User: The target is a nonribosomal peptide synthetase from Bacillales, possibly just one domain of it.

Its sequence is: MQFSKIKKRYESFLCKKLQGRVKLYATTYRKAHDNPASIWLTLDKQKILNADDLSFIVPRNILYAQLKEQHTLKPIPYNRDFNVMLGSPERRALVDAYDLAEATLMDRGNFESFYLYEAIIHYTQFPIEESLLSENVLIQALSMFDYRIGKRRLQNLNIDRAHPTIQQFYQIRCEAEGI

The starting minibinder, 67 residues long, is: MRKLTPEERMRLYPEAKRLFFLAVDSSDPSKISYSEARRYASDVFPGEEGDRAFRAAARDAGVKEDR

A model of the two together, with the target as the first chain:
Amino acid sequence: MQFSKIKKRYESFLCKKLQGRVKLYATTYRKAHDNPASIWLTLDKQKILNADDLSFIVPRNILYAQLKEQHTLKPIPYNRDFNVMLGSPERRALVDAYDLAEATLMDRGNFESFYLYEAIIHYTQFPIEESLLSENVLIQALSMFDYRIGKRRLQNLNIDRAHPTIQQFYQIRCEAEGI
Amino acid sequence: MRKLTPEERMRLYPEAKRLFFLAVDSSDPSKISYSEARRYASDVFPGEEGDRAFRAAARDAGVKEDR
């Protein structure tokens, strides 16, 4: 799907108070080099959500290397049957460290562009109730600006323990609605 | 053959990415070709998207794709 169509569809779901104020952008994907992408949202020309691959991948790799050293993680024992390697406890520990590195960045509000792109596609193609109740941080955050979620519903949401990005988007929406 | 949903792609993407560990974090990385690991990624996440996920993760980890 072309980005211009995704942008138009996404922005069509914004509540009236945010129409024209919240905008979706992306950099063009560079096929020749498979270069990292960037996708972001602005409110009144200021970034409120940024999914820039370089800003995510570089610190993720640093944290992953630190976790490997800190926990003295061992290499996966080679086996010509890759299913044995995939099932090894050494691989599980490496996966856990890699996932922790990624989770650490996501807790800081940094995301990989792939996940924001897929979150936008999901949000625009599925019922709004699925997005509002989603366990996915980005999908749930996107739902906060949606015109189908009215003021009363917003006031009854419990977001005290939600991810900071969800809390930020909720606050933006409530201020726009005067609640 | 059927088109994957965004939810399925988001679930499979990290699985395909993690296959770069076979090439970089094994006890004998010289015995694991880039092409073999890439084929496993395409089995996990079918189509060009799985291959792209693996290539991106391998490139980010400094794995060469000369094959």

What is the site like?

Expert: It is mostly helical, with adjoining loops, and mixes aromatic and aliphatic side chains with acidic ones. The binder meets it mainly through helix 1 and the following loop, assisted by helices 2 and 3. All structures and outcomes here come from comparing computed models, not from measurement.

User: What does p.Lys31Gln do in that binder loop?

Expert: The candidate ranks about level with the start, which remains the incumbent. Lysine and glutamine both rest against target Tyr78, so the positive charge seems dispensable.

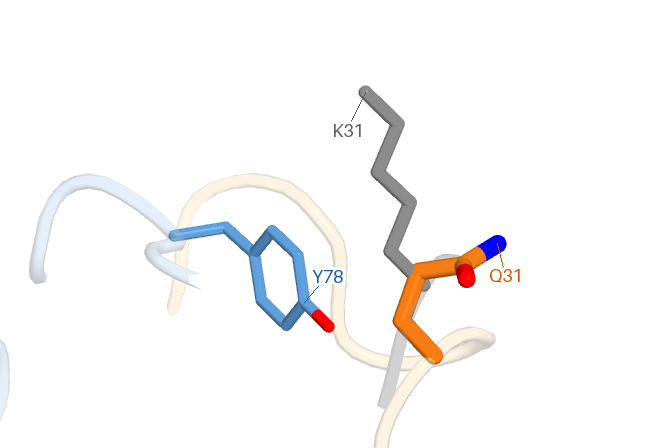
Binder p.Lys31Gln beside target Tyr78, with the old side chain gray, the new one orange and target residues blue. Only one of the repeated predictions is pictured each time, with dashes for its possible hydrogen bonds; a bond that most other predictions lack is treated as absent in the text.

User: And p.Phe21Leu, in helix 1?

Expert: The modelled interaction gets much stronger, making this the incumbent. Leucine touches target Tyr64, Val95 and Tyr98, as phenylalanine does. Elsewhere, binder Met10 gains target Ala119 and Ile139, and binder Lys17 gains target Tyr98. The smaller side chain may let the whole helix settle more snugly.

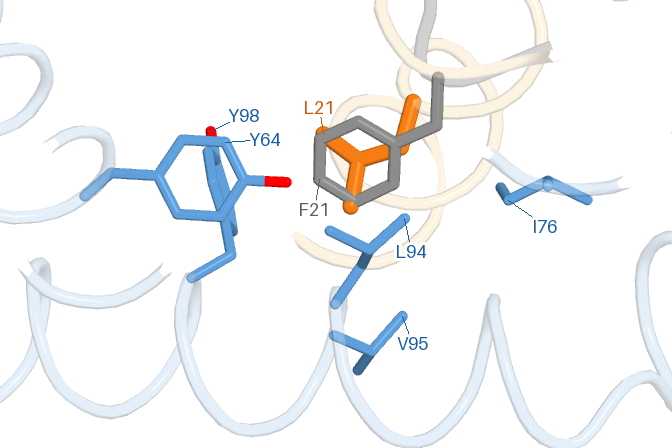
Binder p.Phe21Leu among target Tyr64, Val95 and Tyr98.

User: How does p.Glu36Ile fare in helix 2?

Expert: It ranks far lower and is dropped. Isoleucine leans on target Phe82, which glutamate only grazes, but binder Met10, Pro14 and Lys17 lose target Ala119, Tyr115 and Tyr98, respectively. The local gain may come at the cost of shifting helix 1.

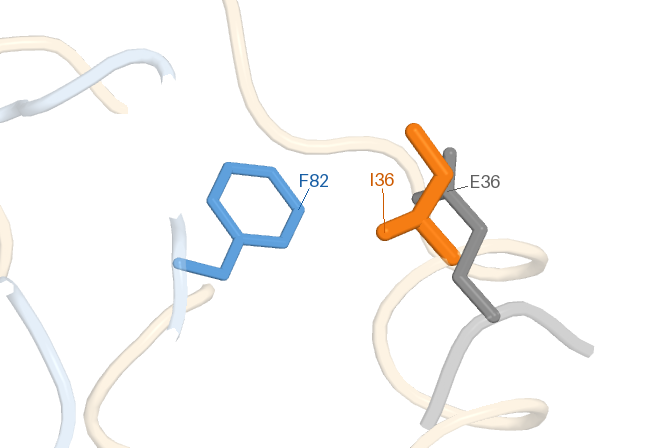
Binder p.Glu36Ile beside target Phe82.

User: What about p.Leu19Lys/p.Leu21Ile, both in helix 1?

Expert: The modelled interaction gets much weaker, so both leucines stay. Position 19 trades packing against target Leu86 for a positive charge near target Arg91, while position 21 exchanges target Tyr64 for Leu94. Charge repulsion or isoleucine's branching near the backbone could be responsible, but the pair cannot separate them.

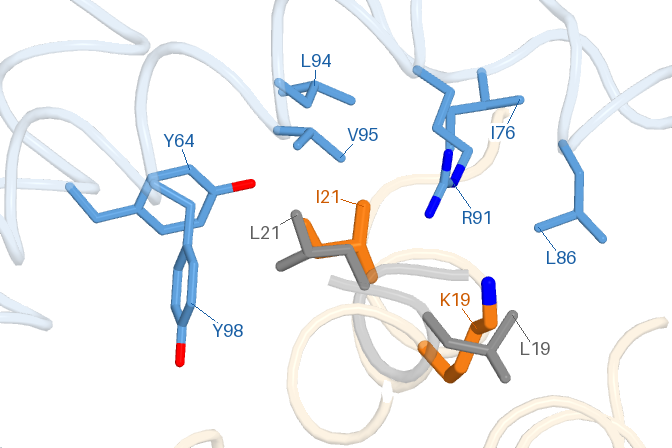
Binder p.Leu19Lys/p.Leu21Ile with target Tyr64, Leu86, Arg91 and Leu94.

User: And p.Arg18Tyr, on the same helix?

Expert: It ranks far lower and is set aside. Arginine lies against target Val95 and forms a salt bridge with target Asp99, which tyrosine cannot do. That loss is a plausible cause, although the variant's placement is too uncertain to read its contacts.

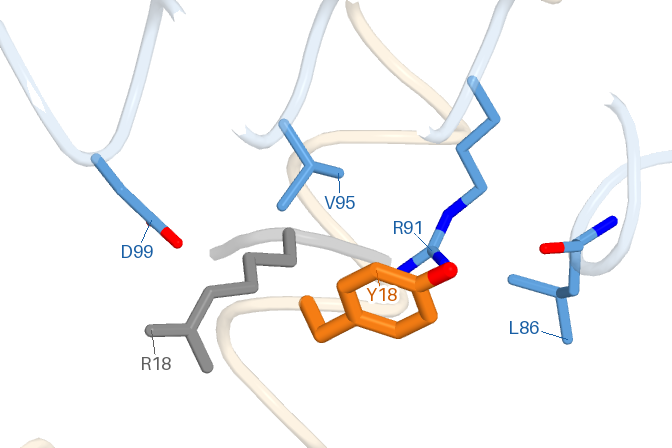
Binder p.Arg18Tyr, overlaid on the earlier design's pose, with target Val95 and Asp99.

User: What happens with p.Arg59Gln, in helix 3?

Expert: The modelled interaction gets weaker, and the incumbent holds. A hydrogen bond to target His33 replaces arginine's packing and salt bridge with target Asp34. Binder Arg55 also loses its bridge to that aspartate, and the new bond apparently fails to compensate here.

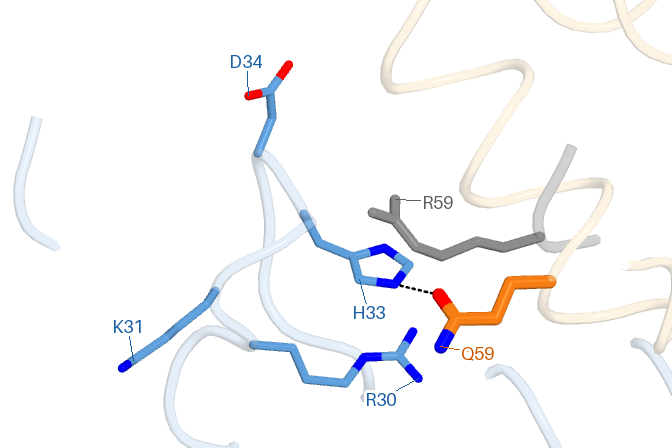
Binder p.Arg59Gln near target His33 and Asp34.

User: And p.Arg59Ala?

Expert: This also ranks lower, so arginine stays. Alanine keeps no consistent contact with the target, and binder Lys17, Leu22 and Asp25 each lose some packing. Removing the bridge to target Asp34 without a replacement seems to unsettle this incumbent.

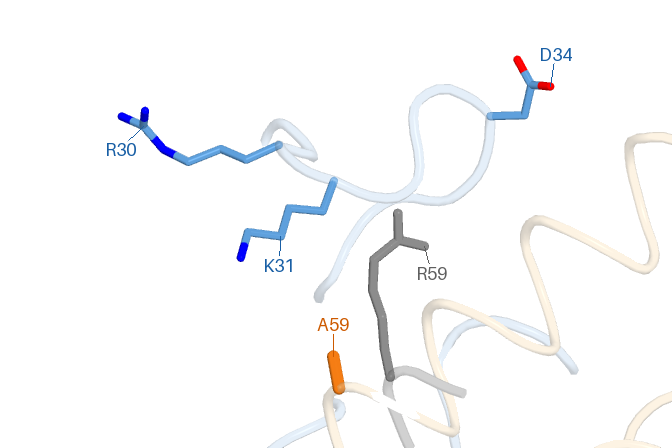
Binder p.Arg59Ala near target Arg30, Lys31 and Asp34.

User: Back in the loop, what does p.Ile32Val do?

Expert: It ranks higher and joins Leu21 in the incumbent. Valine, one carbon smaller, keeps target Tyr78 and touches target Phe82 in place of Met85. Binder Arg52 also picks up target Asp34, Asn35 and Tyr117, suggesting that the adjustment reaches helix 3.

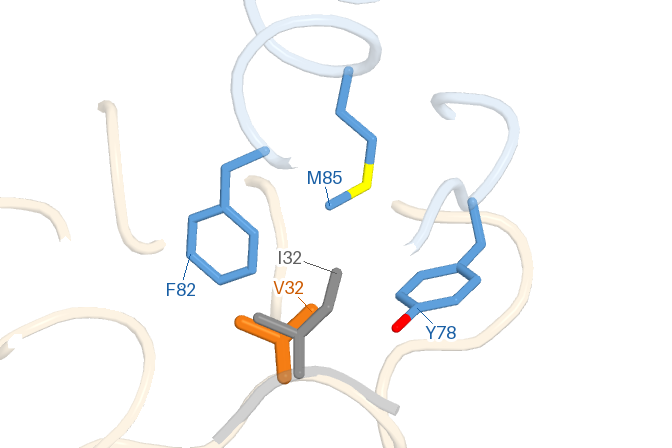
Binder p.Ile32Val among target Tyr78, Phe82 and Met85.

User: How about p.Ser27Asp/p.Arg52Glu, in the loop and helix 3?

Expert: The modelled interaction gets much weaker, and neither is kept. Aspartate retains serine's hydrogen bonds to the backbone of target Ile76 and Tyr78, and adds contact with target Pro77. Glutamate merely brushes target Asp34, giving up arginine's hydrogen bonds to target Asn35 and salt bridge with target Glu118. Either mutation could contribute.

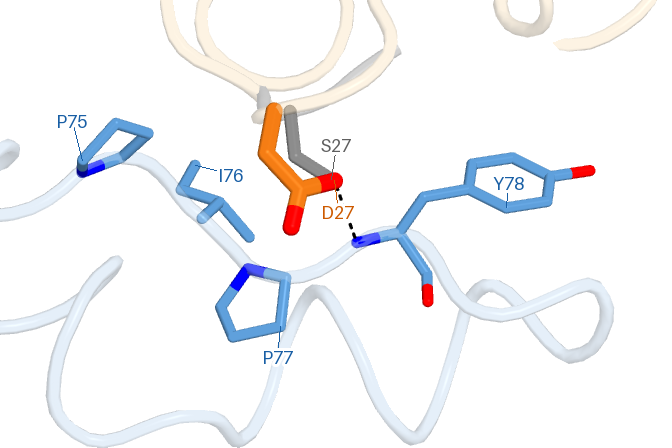
Binder p.Ser27Asp beside target Ile76, Pro77 and Tyr78.

User: And p.Arg52Glu alone?

Expert: It ranks lower and is discarded. Glutamate holds none of arginine's contacts, as might be expected of an acid near target Asp34 and Glu118. The drop is smaller than the pair's, implying that binder Asp27 adds its own cost.

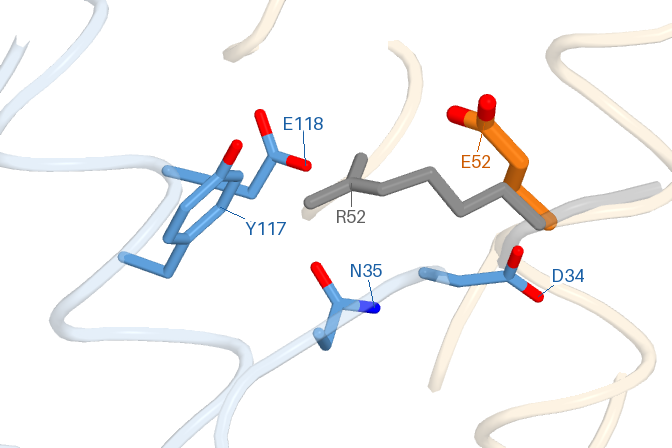
Binder p.Arg52Glu with target Asp34, Asn35 and Glu118.

User: What about p.Ser27Asp/p.Tyr40Phe, in the loop and helix 2?

Expert: This candidate ranks far lower, leaving the incumbent in place. Phenylalanine keeps target Phe82 and Leu86 but lacks the hydroxyl for bonding to target Asn83. Aspartate again preserves the loop's hydrogen bonds, while helix 1 loses some contacts and gains others. Both candidates carrying binder Asp27 fall sharply, making it suspect, though its own contacts do not explain why.

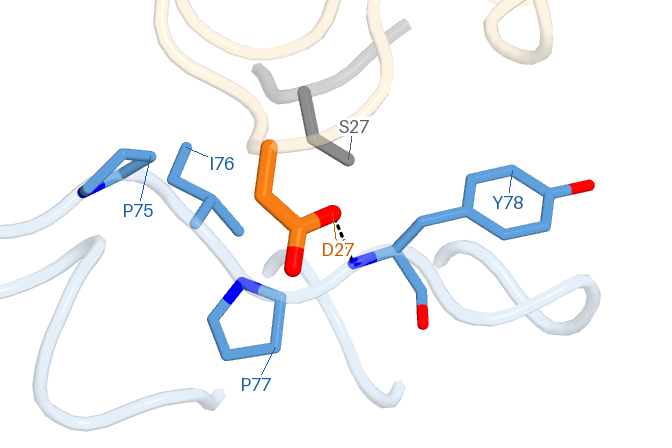
Binder p.Ser27Asp with target Pro75, Ile76, Pro77 and Tyr78.

User: And p.Arg52Glu/p.Ala53Leu, neighbours in helix 3?

Expert: The ranking is essentially unchanged, so the incumbent stays. Glutamate loses arginine's bonds and sits near the like-charged target Asp34, while leucine, like alanine, touches target Phe114. Since p.Arg52Glu alone ranks lower, a larger hydrophobic group against that ring appears to offset the loss.

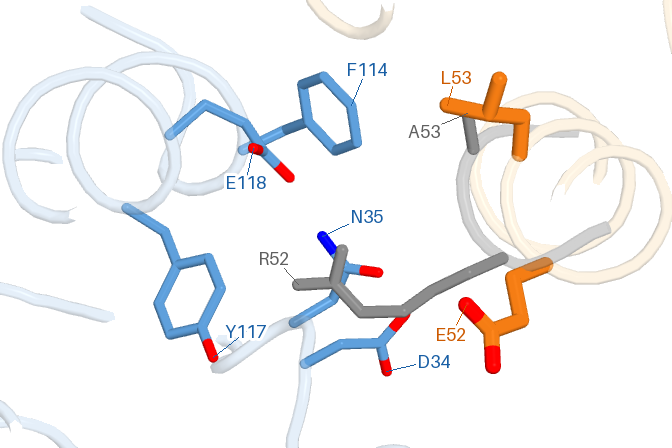
Binder p.Arg52Glu/p.Ala53Leu with target Asp34, Phe114 and Glu118.

User: What does p.Tyr13Phe do in helix 1?

Expert: It roughly ties with the incumbent and is not adopted. The hydrogen bond to target Glu112 disappears, but the ring still lies against target Glu112, Phe114 and Tyr115. Packing probably matters more than the hydroxyl.

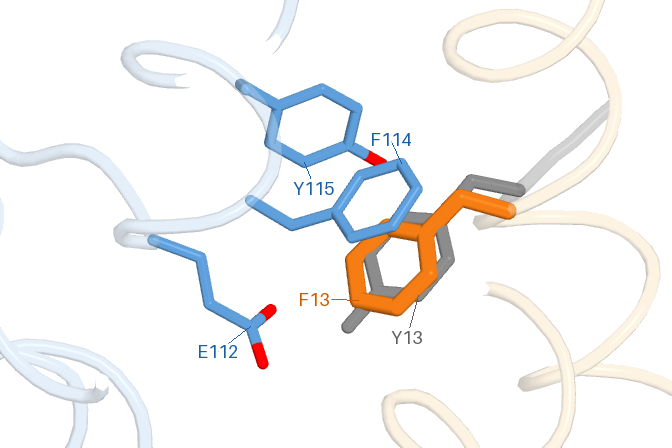
Binder p.Tyr13Phe among target Glu112, Phe114 and Tyr115.

User: How does p.Ala37Leu/p.Ala53Ile fare, in helices 2 and 3?

Expert: The modelled interaction gets stronger, and both enter the incumbent. Leucine settles against target Phe82, which alanine scarcely reaches, and isoleucine offers target Phe114 a larger partner, although binder Arg52 loses some packing. Better coverage of these rings is a likely explanation, but neither mutation can be credited alone.

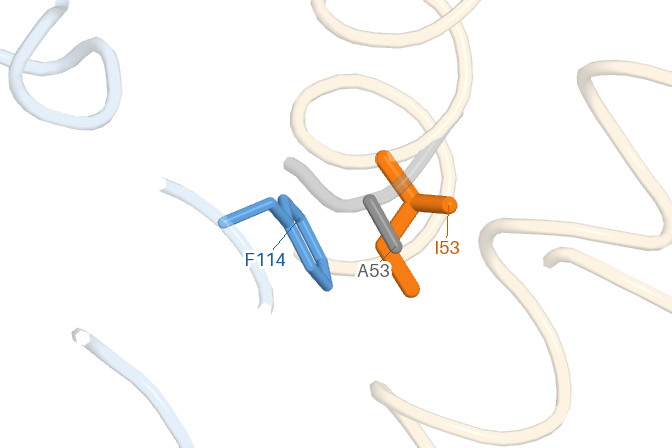
Binder p.Ala53Ile beside target Phe114.

User: And p.Tyr40Phe/p.Arg59Gln, on those same helices?

Expert: The modelled interaction holds about steady, and the incumbent remains. The hydrogen bond to target Asn83 and position 59's bridge to target Asp34 both go, while binder Arg52 regains contact with that aspartate. Glutamine's earlier cost may therefore depend on the surrounding mutations. Tolerance of binder Phe40 here also adds to the suspicion of binder Asp27.

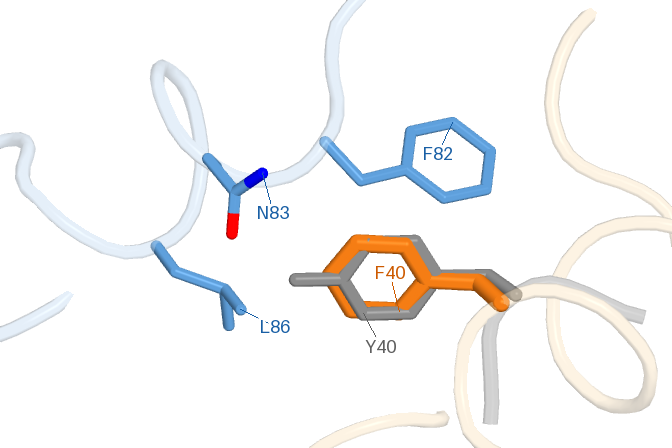
Binder p.Tyr40Phe with target Phe82, Asn83 and Leu86.

User: What about p.Arg59Trp?

Expert: It ranks about the same, so arginine is retained. Tryptophan gives up the bridge to target Asp34 and spreads over target Arg30, Asn35, Pro36, Asp53, Leu54 and Ile57. Broad packing seems to substitute for the charge pair.

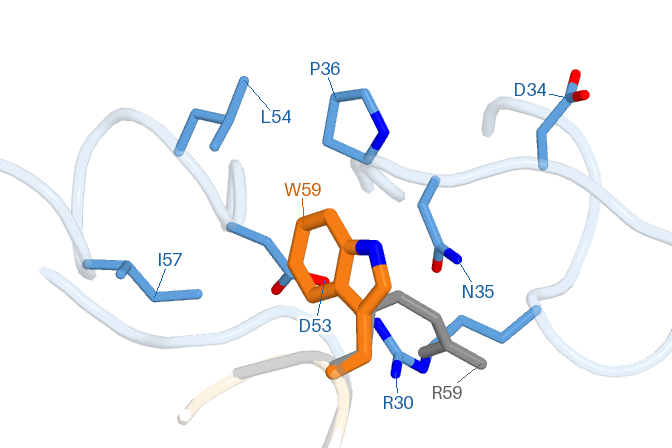
Binder p.Arg59Trp among target Arg30, Asp34, Pro36 and Ile57.

User: And p.Met10Val/p.Leu22Met, in helix 1?

Expert: The ranking hardly moves, and neither is carried forward. The shorter valine keeps target Tyr115 and Glu118 but loses target Ala119. Methionine keeps target Phe82, Met85 and Leu86 and reaches target Arg91. Both may be neutral, or their effects may cancel.

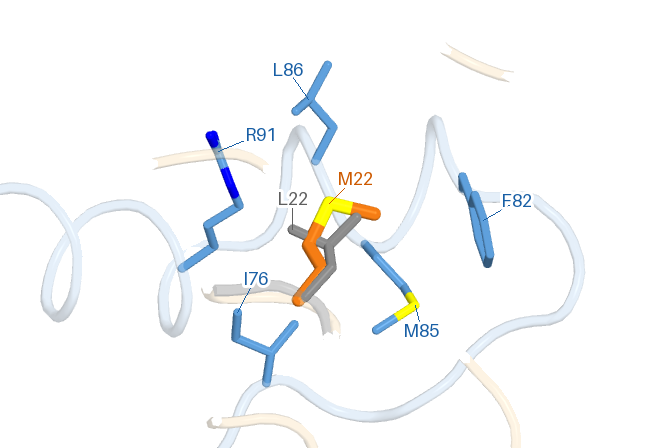
Binder p.Leu22Met with target Phe82, Met85, Leu86 and Arg91.

User: Which candidate is best overall?

Expert: The one carrying p.Phe21Leu/p.Ile32Val/p.Ala37Leu/p.Ala53Ile, which ranks far higher than the start.

Its sequence is: MRKLTPEERMRLYPEAKRLFLLAVDSSDPSKVSYSELRRYASDVFPGEEGDRIFRAAARDAGVKEDR

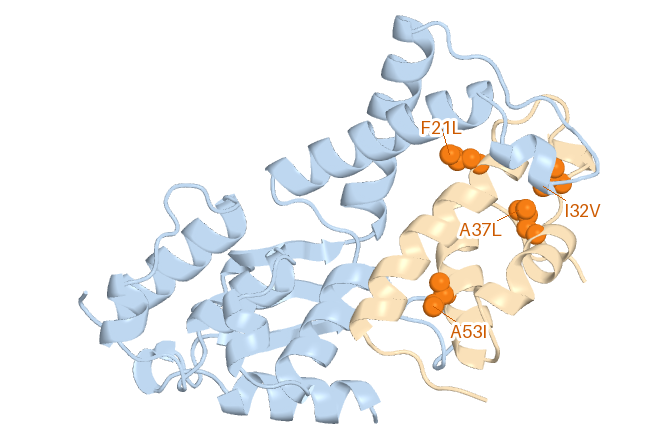
The final complex, with the target pale blue, the binder pale orange and side chains differing from the start as orange spheres.

User: So what does this target want from a binder?

Expert: The predictions favor hydrophobic side chains of carefully matched size. Leucine suits binder position 21, against target Tyr64, Val95 and Tyr98, and valine suits position 32, by target Tyr78. Leucine and isoleucine together at 37 and 53 outrank alanines against target Phe82 and Phe114. An aromatic ring at 13 and hydrophobic residues at 10 and 22 supply further packing, with some latitude.

They also favor arginines facing the target's acids: binder Arg18 with target Asp99, and binder Arg52 with target Glu118. Position 59 accepts arginine or tryptophan, while glutamine depends on context.

In the binder, the predictions argue against Tyr18, Ile36, Ala59, an uncompensated Glu52, the Lys19 and Ile21 combination, and probably Asp27.